# Stepwise mutation of a minibinder against a polymer-forming cytoskeletal protein

The target was the polymer-forming cytoskeletal protein from *Comamonas thiooxydans*.

Target sequence: MSLKLISRDLLTRPSTKLGRETEFQGEYKTTKKDAGIAVAGKVGANFILGEGSVFYLEASGEAQKCRVEAEIVVIAGHFAGHIVCRTLEILPSAKVEGEITYAEVCVQLGAKVEASHRMIG

Starting binder sequence: GEYLRIKFKEPPGYRIKVEGDDIKMLIVYDNKPIHLIFDRKKYEKAALKAIKLIEKGELKVDKKDAIIIIQ

Predicted starting complex, target first:
Amino acid sequence: MSLKLISRDLLTRPSTKLGRETEFQGEYKTTKKDAGIAVAGKVGANFILGEGSVFYLEASGEAQKCRVEAEIVVIAGHFAGHIVCRTLEILPSAKVEGEITYAEVCVQLGAKVEASHRMIG
Amino acid sequence: GEYLRIKFKEPPGYRIKVEGDDIKMLIVYDNKPIHLIFDRKKYEKAALKAIKLIEKGELKVDKKDAIIIIQ
């Protein structure tokens, strides 16, 4: 009876990292397979990733007015906007607002989720 | 496919998975796992009703096999 959905090893896979001092606005789009991005800074952007992709918002990360399209999304920080993915995990430190679309989600105890849920699949 | 707002008075840990015509939900409430299966076509109303019953302590769960179908 485990609520854990995503292996923690997967969270180290992203090769693109936006560190704590980074502020990013705009759009990040790629069709590259298995692309990954980890965000520890402040972003207000659309992230459009391809097959096998991972988007990870770290505990220090703040994503406001963002849209994220990725295969796997993991949220440990504060996210406001739209998430579209197959697999979503929301960690205990997270706050998620807006709309979340998924085929499978795990919301850990402690997370604050004030979002509309849409299911696909 | 409307967006559904899920609200708990005391938010638990939970999982939701779409499996064909079913939506499967695991809720860990008061240290007890509650397994729910919804018909995907009726999910939005059924899930909200199930959550309210769980919070009131009125949803009965078979200890051995906690799979409940709510219409």
């Amino acid at each position: 009876m485990s609520l854990k959905l995503i292996s923690r090893d997967l969270l180290t896979r992203p090769s693109t990292k936006l560190g704590r001092e980074t502020e990013f606005q705009g759009e990040y789009k790629t069709t590259k397979k298995d692309a990954g991005i980890a965000v520890a800074g402040k972003v207000g952007a659309n992230f459009i990733l391809g097959e096998g992709s991972v988007f990870y918002l770290e505990a220090s990360g703040e994503a406001q007015k963002c849209r994220v399209e990725a295969e796997i999304v993991v949220i440990a920080g504060h996210f406001a906007g739209h998430i579209v993915c197959r697999t979503l995990e929301i960690l205990p430190s997270a706050k998620v607002e807006g709309e979340i679309t998924y085929a499978e989600v795990c919301v850990q105890l402690g997370a604050k989720v004030e979002a509309s849920h849409r299911m696909i699949g | 496919g409307e967006y559904l707002r899920i609200k708990f008075k005391e938010p638990p840990g939970y999982r939701i998975k779409v499996e064909g015509d079913d939506i499967k939900m695991l809720i860990v409430y008061d240290n007890k796992p509650i397994h729910l299966i919804f018909d995907r076509k009726k999910y939005e109303k059924a899930a909200l009703k199930a959550i309210k019953l769980i919070e009131k302590g009125e949803l009965k769960v078979d200890k051995k096999d906690a799979i409940i179908i709510i219409q």

All structures were predicted, and every binding outcome was computed from them rather than measured.

## Step 1. R15E + V18W

R15E + V18W was predicted to weaken binding, so the starting design remained the running best. In the binder's second strand, Arg15 had formed a salt bridge with target Glu104, while Val18 lay against target Ala103, Met119 and Gly121. The variant could not be placed reliably; charge repulsion and crowding by tryptophan were both possible causes.

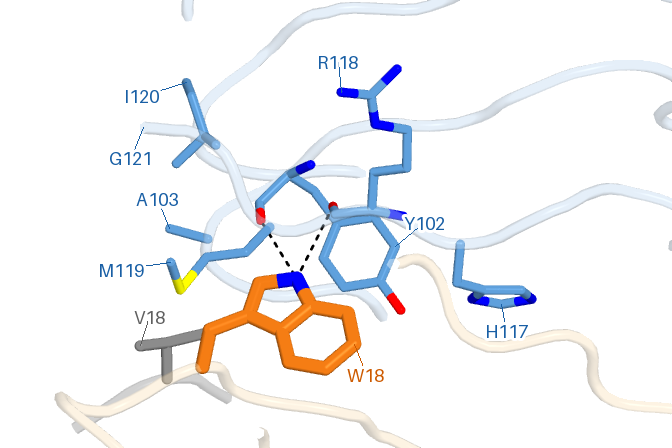
V18W near target Tyr102, Ala103, Met119 and Gly121, with the old side chain gray, the new one orange and target residues blue. Here and below, any dashes link polar atoms that lie close in one sampled model; some don't hold up in repeat predictions, and the text doesn't count them.

## Step 2. I23V

I23V was predicted to be neutral and was not kept. Like isoleucine, valine at this third-strand position rested against target Met119, although binder Val18 lost its packing with target Ala103. A slightly smaller hydrophobic side chain appeared sufficient.

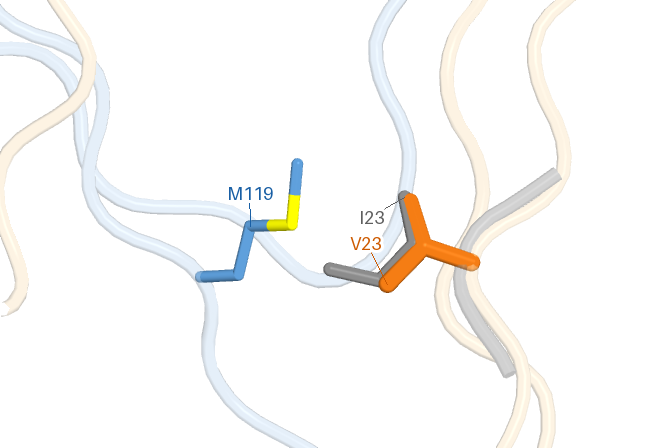
I23V beside target Met119.

## Step 3. I16Y + V28W

With I16Y + V28W, the modelled interaction got weaker, and both mutations were dropped. Binder Tyr16 retained contact with target Val105 and Met119 but not Tyr102, while Trp28 met target Leu3 as valine had. The binder shifted, perhaps to accommodate a larger ring, and its Tyr3 lost contact with target Glu99 and Ser116.

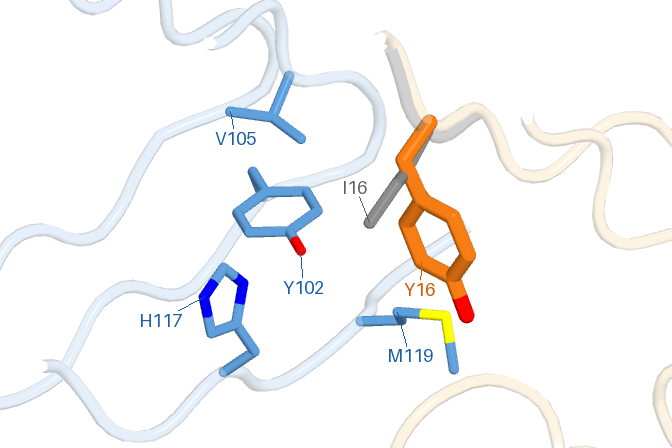
I16Y among target Tyr102, Val105, His117 and Met119.

## Step 4. I23E

Predicted affinity was far lower with I23E, which was rejected. Binder Ile23 had packed against target Met119, whereas the glutamate variant had no dependable binding mode. Burying a charge beside this nonpolar side chain was probably costly.

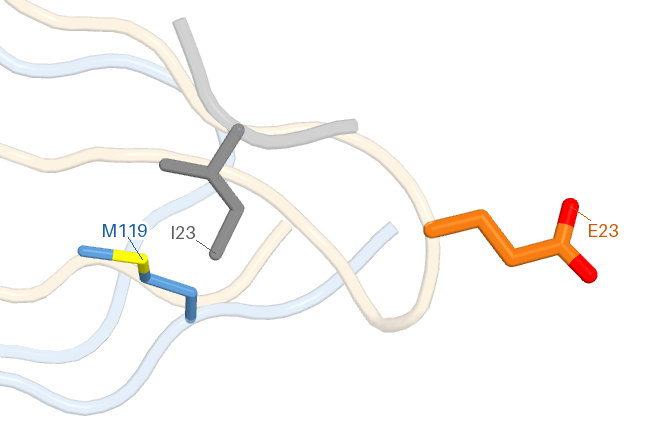
I23E superimposed on the earlier pose, beside target Met119.

## Step 5. I16S + Y43L

The I16S + Y43L variant was predicted to bind much worse and was discarded. Binder Ile16 had contacted target Tyr102, Val105 and Met119, and Tyr43, in the binder's first helix, had also leaned on that methionine. The new complex was uncertain, but either smaller side chain could have left this hydrophobic patch poorly covered.

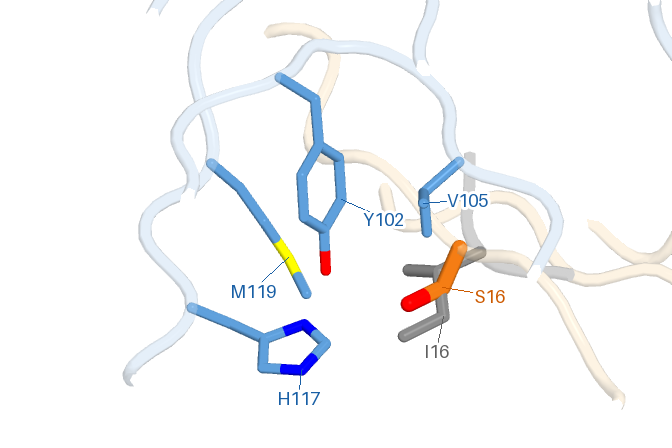
I16S overlaid on the earlier pose, with target Tyr102, Val105, His117 and Met119.

## Step 6. E2Y + I23A

E2Y + I23A was predicted to be strongly deleterious, leaving the running best unchanged. Binder Glu2, in a loop, had only grazed target His117 and Arg118, while Ile23 had packed against target Met119. Alanine may have been too short to replace it, although no reliable pose emerged and neither mutation was tried alone.

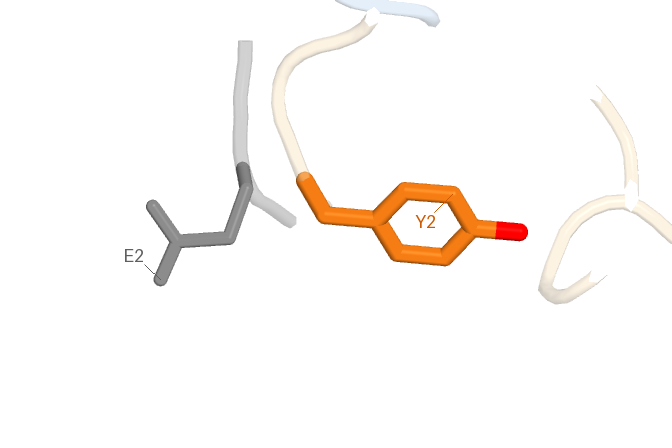
E2Y, with no target residue near enough to draw.

## Step 7. G13R + Y14R

G13R + Y14R made the modelled interaction much weaker and was not retained. Binder Gly13 had sat in a loop at the interface's edge. Its neighbour Tyr14 had paired backbones with target Val107 and packed against that valine and target His117. The variant's placement was unresolved, possibly through loss of the ring, of glycine's flexibility, or both.

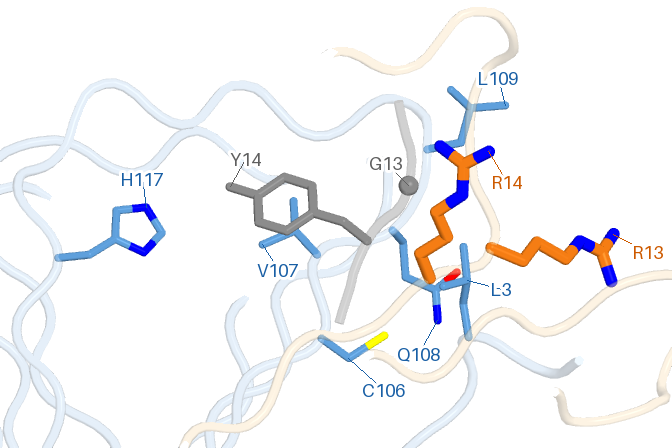
G13R + Y14R on the earlier pose, with target Leu3, Val107, Gln108, Leu109 and His117.

## Step 8. I23M

I23M left predicted affinity about the same and was not adopted. Binder Met23 only brushed target Met119, where isoleucine had packed, and binder Arg5 and Val18 lost packing with target Ser116 and Ala103, respectively. Together with valine's result, this suggested that hydrophobic character mattered more here than exact shape.

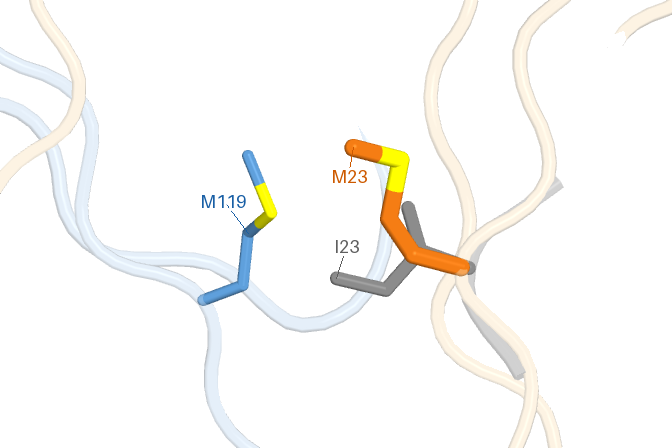
I23M next to target Met119.

## Step 9. P33V + Y43F

P33V + Y43F was predicted to weaken binding and was set aside. Binder Pro33, in the fourth strand, had contacted target Met1, and binder Tyr43 had contacted target Met119. Both replacements were nonpolar, and without a trustworthy new pose the contacts did not explain the decline.

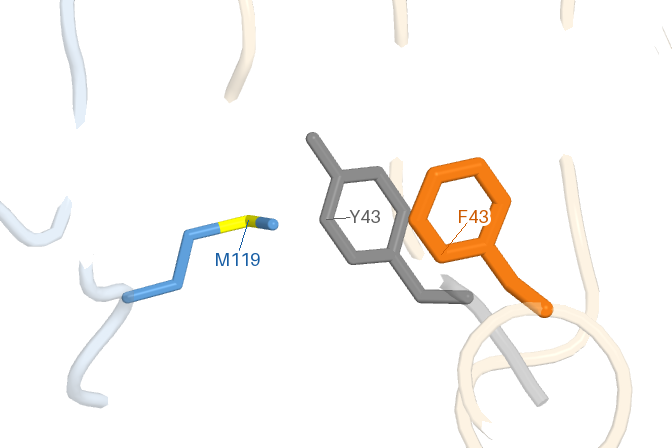
Y43F beside target Met119.

## Step 10. Y14R

On its own, Y14R was predicted to be strongly deleterious and was rejected. Binder Tyr14 had lain against target Val107 and His117, but no convincing complex formed with arginine. A flexible, charged chain was presumably a poor substitute for the ring, and this mutation alone could have accounted for step 7.

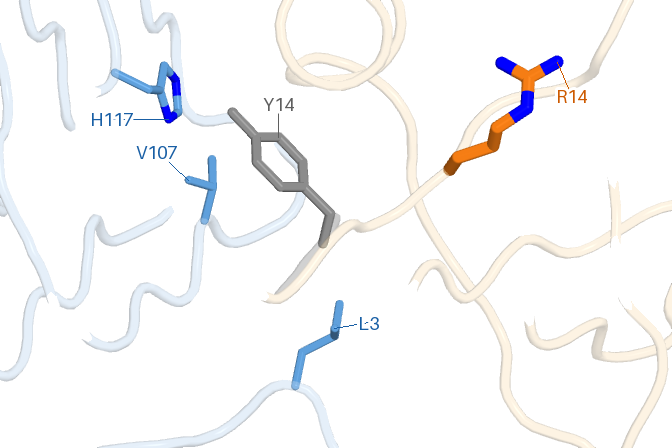
Y14R superimposed on the earlier pose, with target Leu3, Val107 and His117.

## Step 11. M25I

M25I was predicted to strengthen binding greatly and became the running best. Neither residue at this third-strand position touched the target consistently. Elsewhere, binder Leu48 and Ile51 gained packing with target His117, and binder Glu10 with target Leu109, while binder Tyr3 lost its contacts with target Glu99 and Ser116. Isoleucine, which is β-branched and favors strands, may have adjusted the binder's core so that its first helix met the target.

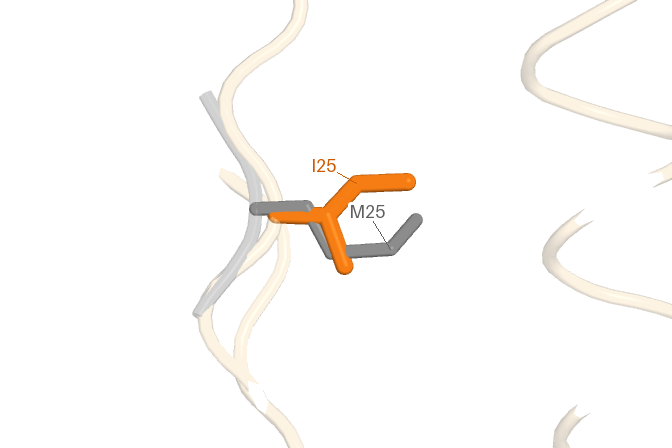
M25I, with no target residue close enough to show.

## Step 12. Y14W + R15P

Adding Y14W + R15P gave far lower predicted affinity, so the M25I design stood. Binder Tyr14 had paired with target Val107, and binder Arg15 had contacted target Leu3, Leu5, Glu104 and Cys106. The variant had no well-defined pose. Proline lacks a backbone NH and could have distorted the pairing strand, although tryptophan's bulk may also have contributed.

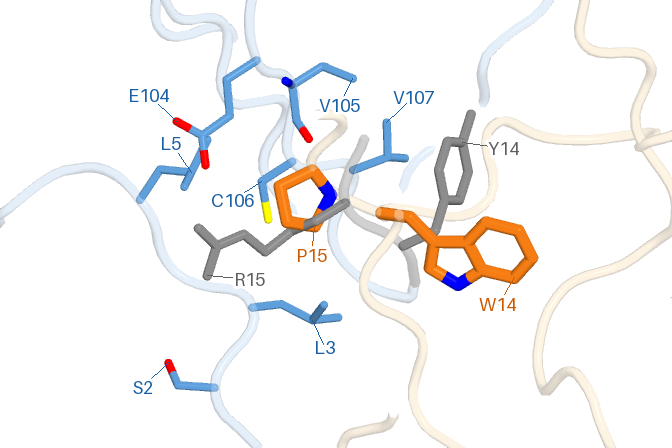
Y14W + R15P on the earlier pose, with target Leu3, Leu5, Glu104, Cys106 and Val107.

## Step 13. E10A + I16V

The E10A + I16V variant was predicted to bind better, and both mutations joined M25I in the running best. Binder Ala10 gave up the glutamate's loop contact with target Leu109. Binder Val16 preserved the backbone hydrogen bond to target Val105 and the packing with target Tyr102 and Val105, while binder Tyr14 regained target His117. Valine may have let the strand settle more snugly, but the two contributions were not separated.

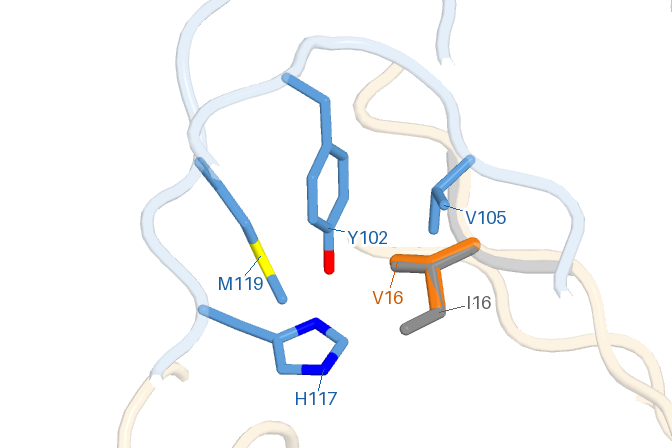
I16V among target Tyr102, Val105, His117 and Met119.

## Step 14. Y14L + K17E

The modelled interaction got much weaker with Y14L + K17E, and neither mutation was kept. Binder Tyr14 had covered target Val107 and His117, and binder Lys17 had lain against target Glu104. No reliable placement was found; removing the ring and bringing two acidic groups together were both plausible reasons.

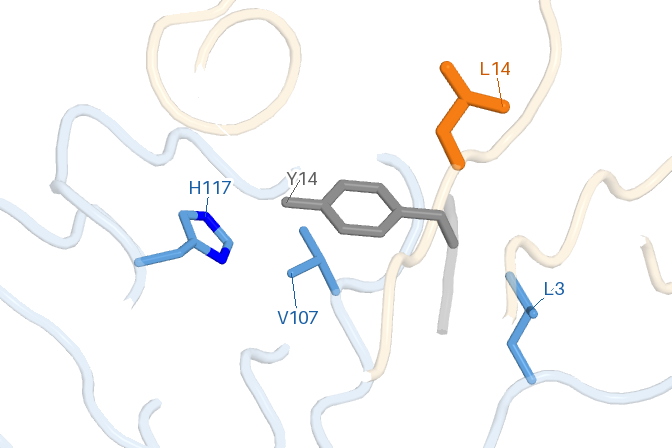
Y14L overlaid on the earlier pose, with target Leu3, Val107 and His117.

## Step 15. R15E + K17I

R15E + K17I was predicted to weaken binding greatly and was discarded. Binder Arg15 and Lys17 had both contacted target Glu104, the arginine through a salt bridge. The variant's pose was uncertain, but exchanging two positive charges for a negative one probably introduced repulsion, consistent with step 1.

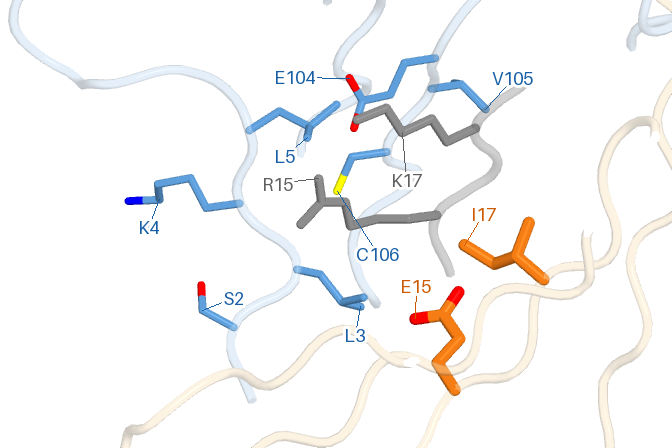
R15E + K17I on the earlier pose, with target Leu3, Leu5, Glu104 and Cys106.

## Step 16. E55Q + I70Q

E55Q + I70Q was predicted to be beneficial, and both mutations entered the running best. In the binder's first helix, Gln55 kept the glutamate's packing with target Val113 and hydrogen bond to target His117, and added a hydrogen bond to the backbone of target Ala115. Binder position 70 had no lasting target contact before or after, and binder Val18 lost target Ile120. The amide's ability to donate a hydrogen bond offered a likely explanation, though E55Q was not tested alone.

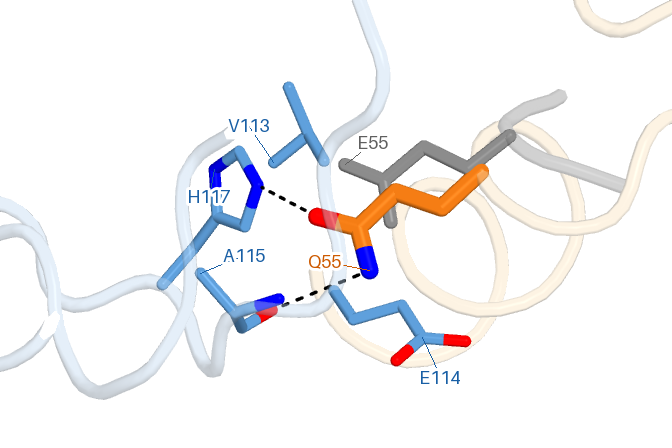
E55Q with target Val113, Glu114, Ala115 and His117.

## Step 17. P12I + R15L

With P12I + R15L, predicted affinity was essentially unchanged, and the pair was not carried forward. Binder loop position 12 remained peripheral. Binder Leu15 still packed against target Leu3 and Leu5 but lost arginine's other contacts, including the salt bridge to target Glu104. Binder Pro11 gained target Leu109, while binder Tyr14 and Leu26 lost target His117 and Met1, respectively. The salt bridge thus appeared dispensable here, unless P12I compensated for its loss.

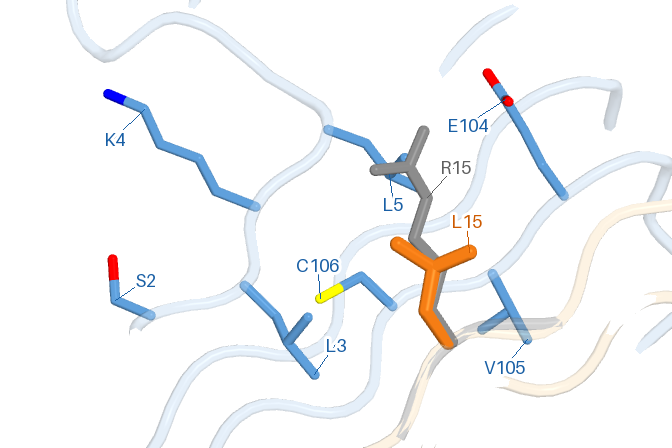
R15L near target Ser2, Leu3, Leu5, Glu104 and Cys106.

## Final design and target preferences

The overall best design carried E10A + I16V + M25I + E55Q + I70Q and was predicted to bind far better than the start, with a confidently modelled interface.

Final binder sequence: GEYLRIKFKAPPGYRVKVEGDDIKILIVYDNKPIHLIFDRKKYEKAALKAIKLIQKGELKVDKKDAIIIQQ

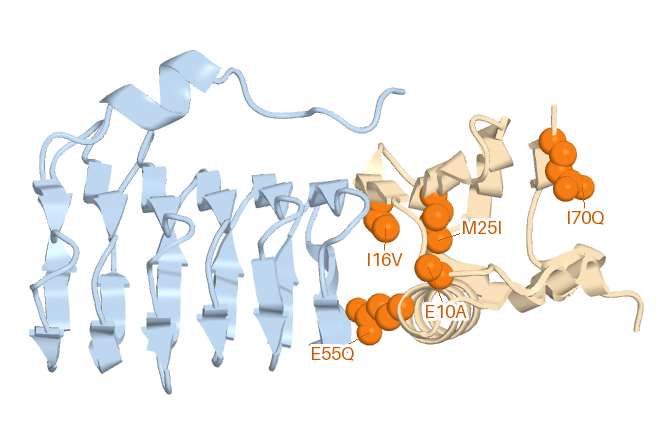
The final complex, with the target pale blue, the binder pale orange and side chains differing from the start as orange spheres.

The predictions favored a binder strand whose residues 14, 16 and 18 paired backbones with target Val107, Val105 and Ala103. Along it, they favored tyrosine at 14 and compact, branched hydrophobic residues at 16 and 18. Binder Arg15 and Lys17 suited target Glu104, although leucine at 15, still packed against target Leu3 and Leu5, was tolerated alongside P12I.

Around this strand, the models favored a medium-sized hydrophobic residue at binder position 23 against target Met119, and isoleucine at 25 despite its lack of steady target contact. In the best model, binder Leu26 and Val28 covered the target's N-terminus. Binder Leu48, Ile51 and Gln55 gathered around target His117, with the glutamine and binder Arg40 also hydrogen-bonding to the target backbone.

The predictions most clearly disfavored charged replacements at two packing positions, namely binder Arg14 and Glu23. On the less direct evidence of paired mutations, they also argued against acidic residues facing target Glu104, proline within the pairing strand, large rings at binder positions 16 or 18, and very small side chains at 16 or 23.